# Designing a Helical Binder for Molybdenum Cofactor Cytidylyltransferase

The target is molybdenum cofactor cytidylyltransferase from Bacteroidota, an enzyme that attaches a cytidine nucleotide to the molybdenum cofactor. The sequence used here may be one domain of it.

Target: MTGIIILAAGSSSRLGKPKQNLIFKGKTLLQRAIETAIASVCEPVMVILGGNAAVIEPTIKNYDINIIHNPEWDEGMSSAIRTGISGLLKIEPNIQSVILMLCDQPFTDTYLLNHLIMANEEQGITACSYNNTTGPPVLFDAVYFNELLLLKGAEGAKKVIRKYPDKVIKILFPLGSVDIDTIEDFEQLNRE

The binder is a 63-residue helical miniprotein.

Starting design: MTILEKIIELLKSGNPEVKEEAFQGLIQLYAKFYKAYRKNEEGSDEVQELLEKLREELKKAES

The two are predicted to dock like this:
């Protein structure tokens, strides 16, 4: 069983809205991420909210998901990951692996999530490759949960990925480097 | 020819769109039987063997 944690605790705003609530192709970034995760084989589906939870939660409360609030959101990405792993273990103590996913990568799709699961080896890490880096969406076997729980400050999944290069399987995901700001510029250029 | 055998043949296509569709088909087939295996439905040993075969075909297609 592979759980999925959507890391949505960031405090970034654009146009007076949390980034998670920005609209792309008719849905918020977070709604798209949730629907992608629900359509995958991942279970349970978890969403980690932070300082903007009150504005974000109404847009996602009707999904059949596990919403968890991160009171330490001001620390950075590490606190969202710790909150997510701890919450996952409370719901499914025998979970075998987890995918960490962002909502600001709008081209993440259900086939990519299932591909990470299918490609993963026992005691492995299966991560995406884009923009000369390796990162989310990333699958960690449960043997790495203690490493994730030790992250601090601005540290994120990349720290654990870099620590175990012999255990990493890379899935090519070039569109993983595209975020919402880049999408608007890209769409404007392609209108001609 | 089984669905899996057809997917394997199409994975050898020189047409990138055909190969990509076959690759997504392989993943979709894995997802279907993975959900059945997780629910402990229908002959778990047979489903487990099929899942292992599908993973082997993925590795061949990516190498």
């Amino acid at each position: 069983m592979t759980g999925i944690i959507i890391l949505a605790a960031g405090s970034s705003s654009r146009l007076g809205k949390p980034k998670q609530n920005l609209i792309f192709k008719g849905k918020t970034l977070l709604q798209r991420a949730i629907e992608t995760a629900i359509a995958s084989v991942c279970e349970p589906v978890m969403v980690i909210l932070g300082g903007n939870a009150a504005v974000i939660e109404p847009t996602i409360k009707n999904y059949d998901i596990n919403i968890i609030h991160n009171p330490e959101w001001d620390e950075g990405m590490s606190s969202a990951i710790r909150t997510g792993i701890s919450g996952l273990l409370k719901i499914e103590p025998n979970i075998q692996s987890v995918i960490l996913m962002l909502c600001d990568q709008p081209f993440t799709d259900t086939y990519l999530l299932n591909h990470l699961i299918m490609a993963n080896e026992e005691q492995g890490i299966t991560a995406c490759s884009y923009n000369n880096t390796t990162g989310p969406p990333v699958l960690f076997d449960a043997v790495y949960f203690n490493e994730l729980l030790l992250l601090k400050g601005a540290e994120g999944a990349k720290k654990v990925i870099r620590k175990y290069p012999d255990k990493v399987i890379k899935i090519l995901f070039p569109l993983g480097s595209v975020d919402i700001d880049t999408i608007e510029d890209f769409e404007q250029l392609n209108r001609e | 020819m089984t669905i899996l055998e057809k997917i394997i043949e199409l994975l050898k296509s020189g047409n990138p769109e055909v190969k990509e569709e076959a690759f997504q088909g392989l993943i979709q087939l894995y997802a279907k039987f993975y959900k059945a295996y997780r629910k402990n439905e229908e002959g778990s040993d047979e489903v487990q063997e099929l899942l292992e075969k599908l993973r082997e075909e993925l590795k061949k297609a990516e190498s």

Every structure and every verdict below is computed; no experiment stands behind any of them.

In its modelled pose, the starting design leans two helices on the target. Helix 2 supplies F23, Q24, L26, I27, Q28, Y30, Y34, K35 and R38. Helix 3 supplies R55, L58, K59 and E62. Beneath them lies a target surface centred on the helical residues Y111, N114, H115, I117 and M118, bordered by loops holding V41, E43, N120 and E121. The middle of the contact is largely greasy: L26, Y30 and L58 all rest on M118. Charge sits nearer the edges, where R38 pairs with E43, and R55 and K59 pair with E121.

Each trial is compared with the reference, meaning the best design so far.

## Trial 1: positions 23 and 35

The swaps are F to V at position 23 and K to R at position 35, both on helix 2. F23 rests on the target's H115, and K35 lies against V41.

The pair is predicted to strengthen binding, and it becomes the reference. V23 has no steady contact with the target, while R35 stays against V41 and adds a hydrogen bond to the backbone of A39. That new bond may outweigh the lost F23 contact, though the two swaps were not tested apart.

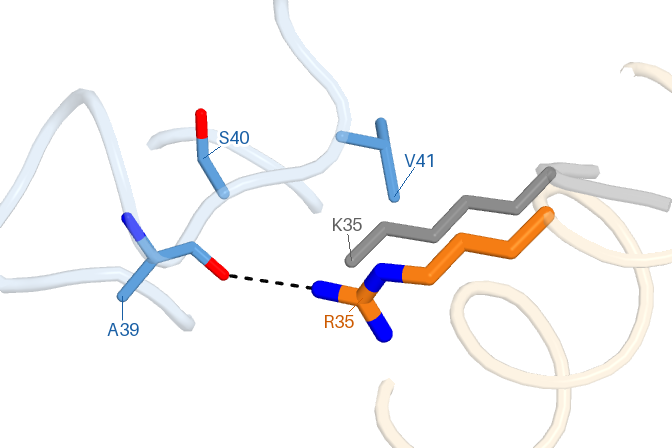
K to R at position 35, with the old side chain in gray, the new one in orange and target residues A39, S40 and V41 in blue. Only one of the repeated predictions is pictured each time, with dashes for its possible hydrogen bonds; only those that persist from model to model count as bonds in the text.

## Trial 2: positions 38 and 55

Here R becomes K at position 38 and L at position 55. R38 lies against M1. R55, on helix 3, hydrogen-bonds to the backbone of M118 and N120 and forms a salt bridge with E121.

This variant scores far below the reference, which stays in place. The model no longer settles on a way for the binder to dock. Leucine has no charge to offer E121, which probably contributes, but R38 changed as well.

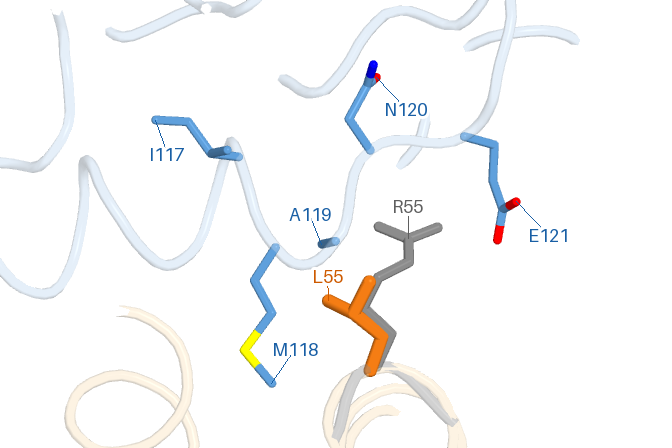
R to L at position 55, laid onto the reference pose near I117, M118, A119, N120 and E121.

## Trial 3: positions 31, 54 and 62

Three swaps arrive together: A to K at position 31, L to Q at position 54 and E to A at position 62. A31 only grazes V41 and N114, and L54 only grazes M118. E62 hydrogen-bonds to H115.

The combination is predicted to be severely damaging, so the reference is kept. No reliable docked arrangement emerges. Alanine cannot replace the side-chain hydrogen bond of E62, a likely part of the loss, though the three effects cannot be separated.

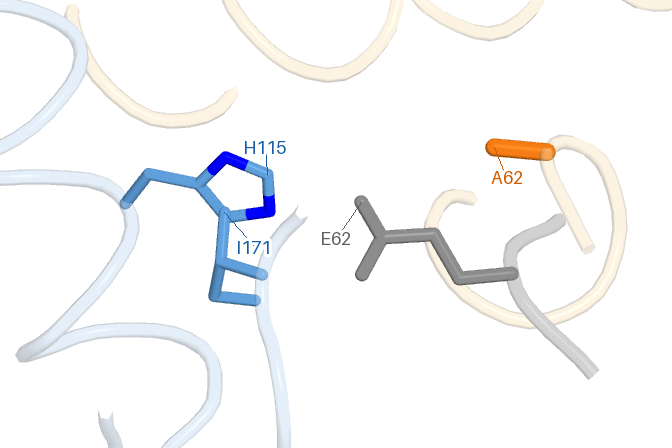
E to A at position 62, laid onto the reference pose beside H115 and I171.

## Trial 4: positions 27 and 58

The swaps are I to S at position 27 and L to I at position 58. I27 touches N114, H115 and M118; L58 covers H115, M118 and A119 from the other helix.

Binding is predicted to weaken greatly, and the reference does not change. The predicted pose is lost. Serine is smaller and more polar than isoleucine, so it probably suits this greasy centre poorly; the part played by the milder change at 58 is unknown.

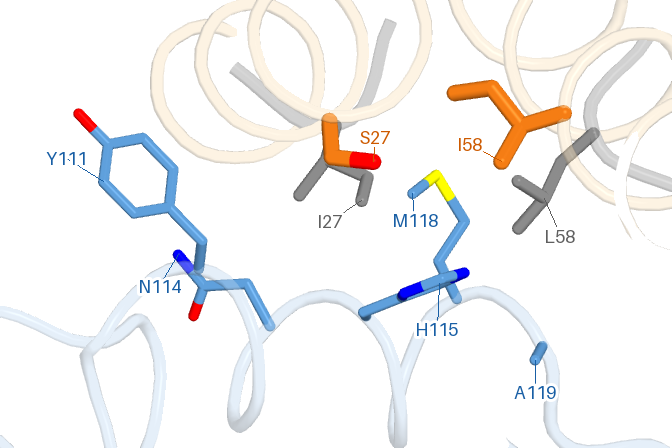
I to S at position 27 and L to I at position 58, near Y111, N114, H115, M118 and A119.

## Trial 5: positions 30, 34 and 58

Y becomes Q at position 30, Y becomes F at position 34, and L becomes F at position 58. Y30 sits on M118, Y34 on V41, and L58 on H115, M118 and A119.

The variant scores far below the reference, which carries on unchanged. Again the model finds no dependable pose. Glutamine gives up the aromatic ring that covers M118, a plausible weakness, but any of the three swaps could be responsible.

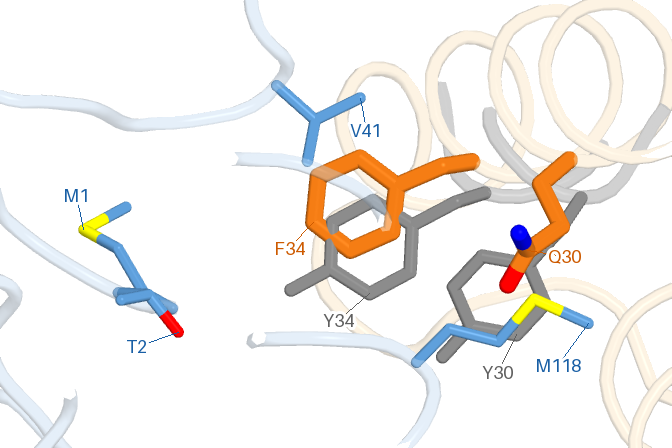
Y to Q at position 30 and Y to F at position 34, laid onto the reference pose near M1, T2, V41 and M118.

## Trial 6: positions 58 and 59

L gives way to V at position 58, and K to R at position 59. L58 covers H115, M118 and A119, while K59 forms a salt bridge with E121.

This pair is predicted to be heavily damaging, and the reference holds. This time the pose survives, so the contacts can be read. V58 reaches only M118, and L26 loses its hold on M118. R59 keeps its salt bridge, R35 gains a hydrogen bond to the backbone of S40, and R55 now touches M118. The smaller valine probably leaves the centre less well covered, which the extra polar contacts do not appear to repay.

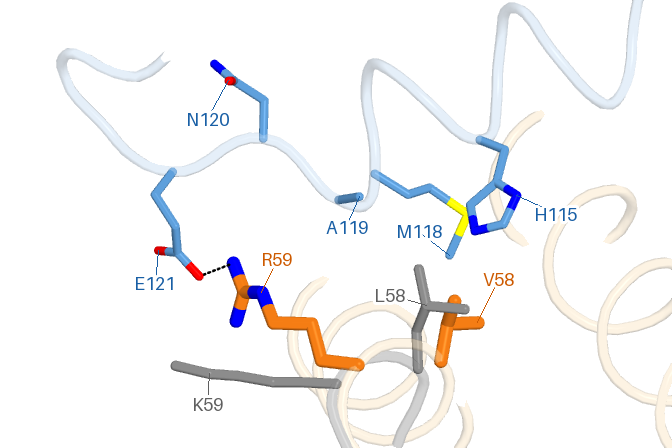
L to V at position 58 and K to R at position 59, near H115, M118, A119, N120 and E121.

## Trial 7: positions 24, 34 and 55

The swaps are Q to R at position 24, Y to G at position 34 and R to Q at position 55. Q24 barely reaches Y111, Y34 rests on V41, and R55 holds the M118 and N120 backbone and pairs with E121.

Predicted binding falls far below that of the reference, which remains. No trustworthy pose is found. Glycine has no side chain to cover V41, and glutamine has no charge for E121; both losses may matter.

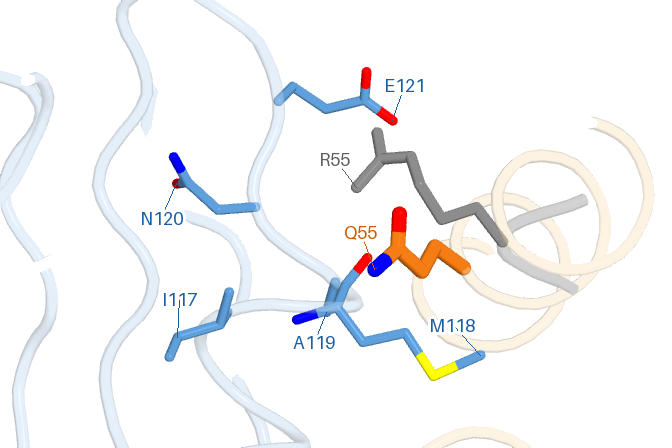
R to Q at position 55, laid onto the reference pose near I117, M118, A119, N120 and E121.

## Trial 8: positions 26, 30 and 55

L becomes I at position 26, Y becomes L at position 30, and R becomes K at position 55. L26 and Y30 both lie on M118, and R55 makes its backbone hydrogen bonds and salt bridge.

The trio is predicted to be very damaging, leaving the reference as it was. The docked pose is not recovered. Two neighbours on M118 changed at once, and leucine lacks tyrosine's ring, but nothing here can single out a cause.

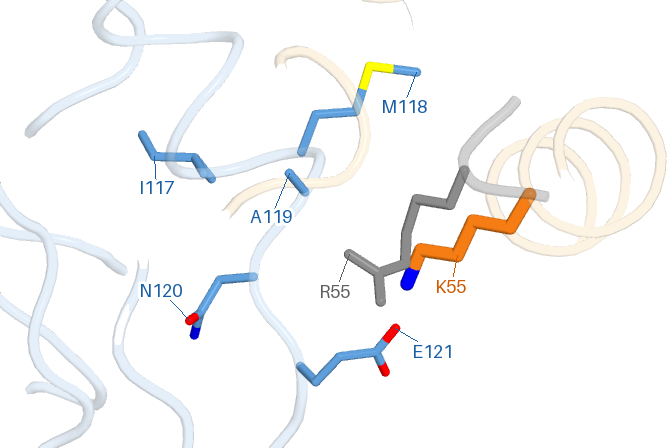
R to K at position 55, laid onto the reference pose near I117, M118, A119, N120 and E121.

## Trial 9: positions 26, 27 and 59

The swaps are L to Y at position 26, I to Q at position 27 and K to R at position 59. L26 rests on M118, I27 touches N114, H115 and M118, and K59 pairs with E121.

Binding is predicted to weaken sharply; the reference stays. The model offers no firm pose. Polar glutamine probably fits the greasy centre worse than isoleucine, though the bulkier tyrosine next door may also contribute.

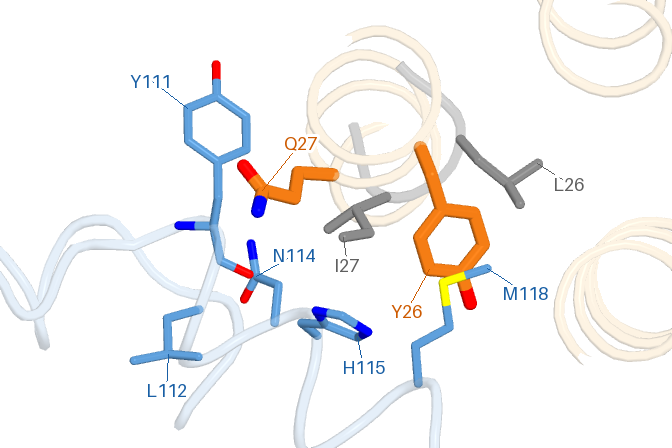
L to Y at position 26 and I to Q at position 27, laid onto the reference pose near Y111, L112, N114, H115 and M118.

## Trial 10: positions 26, 55 and 59

L becomes M at position 26, R becomes W at position 55, and K becomes N at position 59. L26 lies on M118, while R55 and K59 both pair with E121.

The result scores far below the reference, which is retained. Once more the pose dissolves. The two swaps on helix 3 remove both positive charges facing E121, a likely handicap.

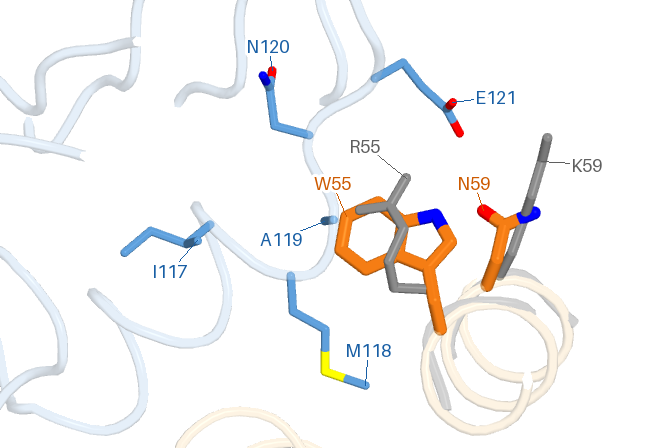
R to W at position 55 and K to N at position 59, laid onto the reference pose near I117, M118, A119, N120 and E121.

## Trial 11: positions 55 and 58

Both swaps fall on helix 3: R to Q at position 55 and L to F at position 58. R55 bonds to the M118 and N120 backbone and pairs with E121; L58 covers H115, M118 and A119.

The pair is predicted to be strongly damaging, and the reference is not replaced. No convincing pose appears. The lost charge at 55 and the larger ring at 58 are both candidates.

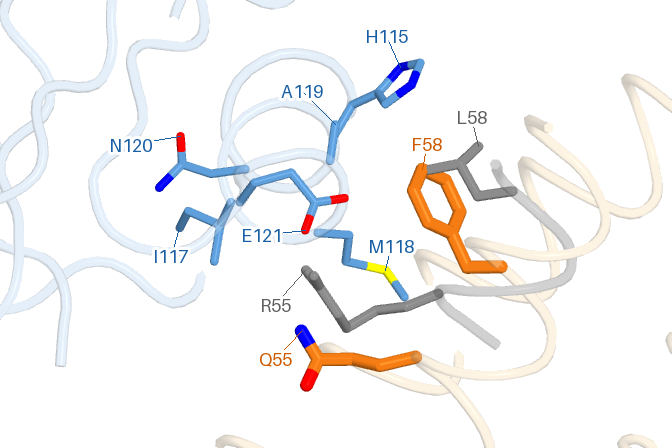
R to Q at position 55 and L to F at position 58, near H115, I117, M118, A119, N120 and E121.

## Trial 12: positions 28, 38 and 62

Q becomes E at position 28, R becomes K at position 38, and E becomes D at position 62. Q28 touches Y111, R38 rests on M1, and E62 hydrogen-bonds to H115.

This variant scores below the reference, a plain loss but not a collapse, and is dropped. D62 keeps the bond to H115, and R55 gains contact with M118. E28, however, has no steady contact, and K38 only skims M1. Those thinner edge contacts probably explain the drop.

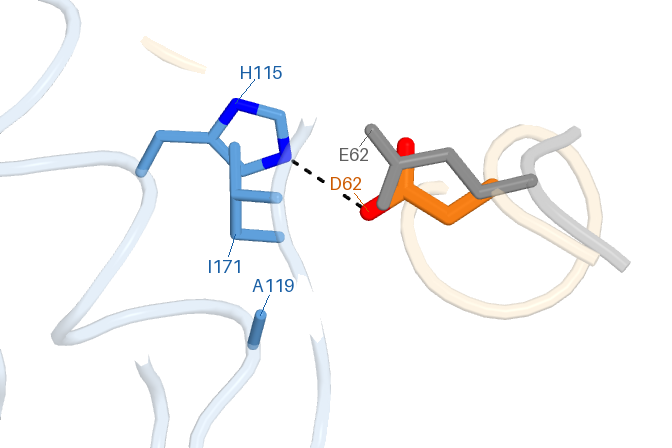
E to D at position 62, beside H115, A119 and I171.

## Trial 13: positions 30 and 54

The swaps are Y to F at position 30 and L to S at position 54. Y30 sits on M118, and L54 just grazes the same residue.

Binding is predicted to weaken greatly, so the reference stands. The pose is lost. Phenylalanine keeps the ring and drops only the hydroxyl, while serine trades a greasy side chain for a small polar one; which matters more is unclear.

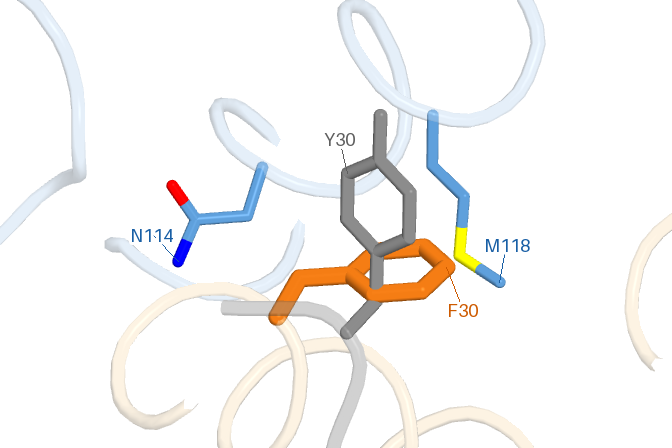
Y to F at position 30, laid onto the reference pose near N114 and M118.

## Trial 14: position 30

A single swap, Y to W at position 30, changes the residue that rests on M118.

It is predicted to be advantageous, and W30 joins the reference. The new side chain touches V41, N114, I117 and M118. R38 trades its contact with M1 for a hydrogen bond to the backbone of V41. Because nothing else changed, the gain belongs to this swap, probably because the larger aromatic surface covers more of the target.

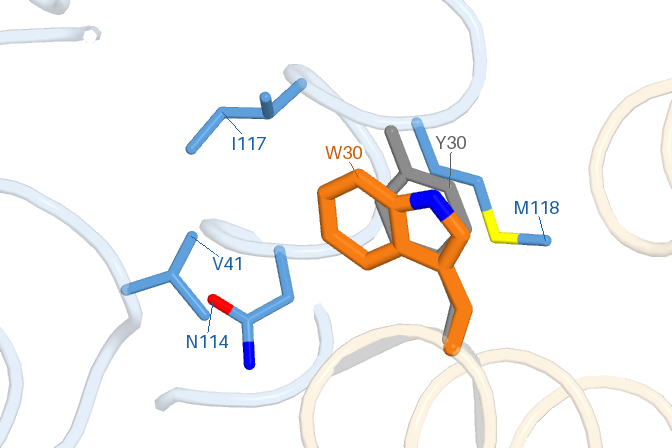
Y to W at position 30, among V41, N114, I117 and M118.

## Trial 15: positions 24 and 55

With W30 in place, Q becomes Y at position 24 and R becomes K at position 55. Q24 barely reaches Y111; R55 has its backbone hydrogen bonds and its salt bridge with E121.

The pair is predicted to be tolerated, scoring level with the reference, which is not replaced. Y24 now rests firmly on Y111, and I27 reaches Y111 too, while Q28 lets go of it. K55 keeps only a hydrogen bond to the backbone of N120. Gains around Y111 may offset losses near E121.

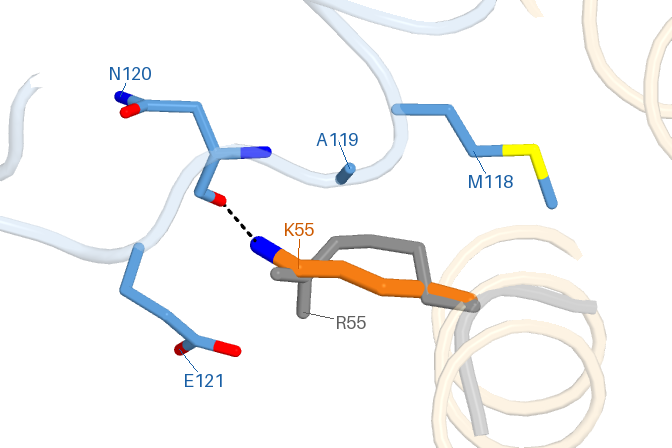
R to K at position 55, near M118, A119, N120 and E121.

## Trial 16: positions 24, 27 and 55

The same two swaps, Q to Y at position 24 and R to K at position 55, return with a third, I to V at position 27. I27 touches N114, H115 and M118.

The trio scores above the reference and replaces it. V27 keeps those three contacts and adds Y111, Y24 rests on Y111, A31 now meets N114, and K55 lies against M118. Q28 again loses Y111. Since the previous trial differs only at position 27, valine appears to tip the balance. The contacts don't fully explain why, but the slimmer side chain may fit more closely.

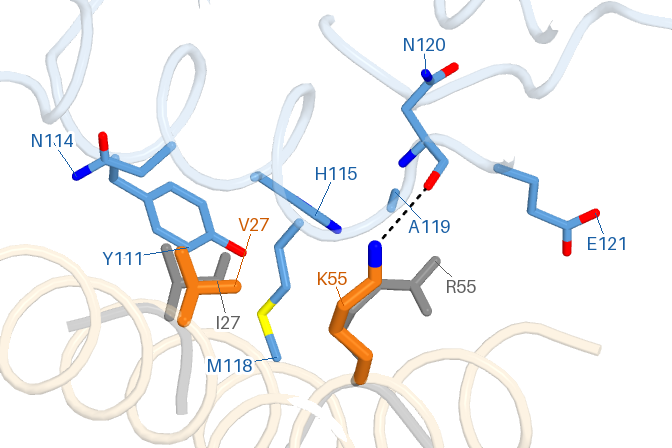
I to V at position 27 and R to K at position 55, near Y111, N114, H115, M118, A119, N120 and E121.

## The final design

The last reference is the overall best, and it is predicted to bind far more strongly than the starting design.

Final design: MTILEKIIELLKSGNPEVKEEAVYGLVQLWAKFYRAYRKNEEGSDEVQELLEKLKEELKKAES

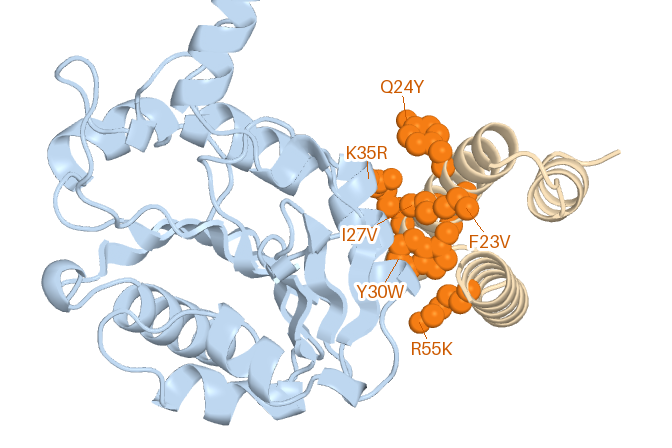
The whole final complex, with the target in pale blue, the binder in pale orange and the side chains that differ from the start as orange spheres.

## What this target wants from a binder

The predictions favor a greasy, well-filled centre over M118 and its neighbours. Position 30 gives the clearest lesson: tryptophan alone improves on tyrosine, while glutamine, leucine and phenylalanine all appear in failed combinations. Position 27 favors a compact greasy residue. Valine works best beside Y24 and K55, and serine and glutamine sit in variants that fail. Leucine is the safe choice at 26 and 58, since every replacement tried there came with a large loss, though never alone.

Around that centre, the predictions favor an aromatic residue at 24 to meet Y111, and keeping tyrosine at 34 against V41. Arginine at 35 can reach the A39 backbone and looks helpful, although it was tested only alongside the swap at 23.

At the edges, charge should match the target. Lysine at 59 pairs with E121, and arginine at 38 can pair with E43. Glutamate at 62 bonds to H115; aspartate can too, but only within a weaker variant. Position 55 depends on its surroundings: lysine fails in one early combination yet is accepted once W30 and Y24 are present, while leucine, glutamine and tryptophan appear only in failures.

What to avoid, then, is polar or undersized side chains in the centre, and stripping away the positive charges that face E121. Most of these warnings come from swaps made together, so they are best treated as leads to test one at a time.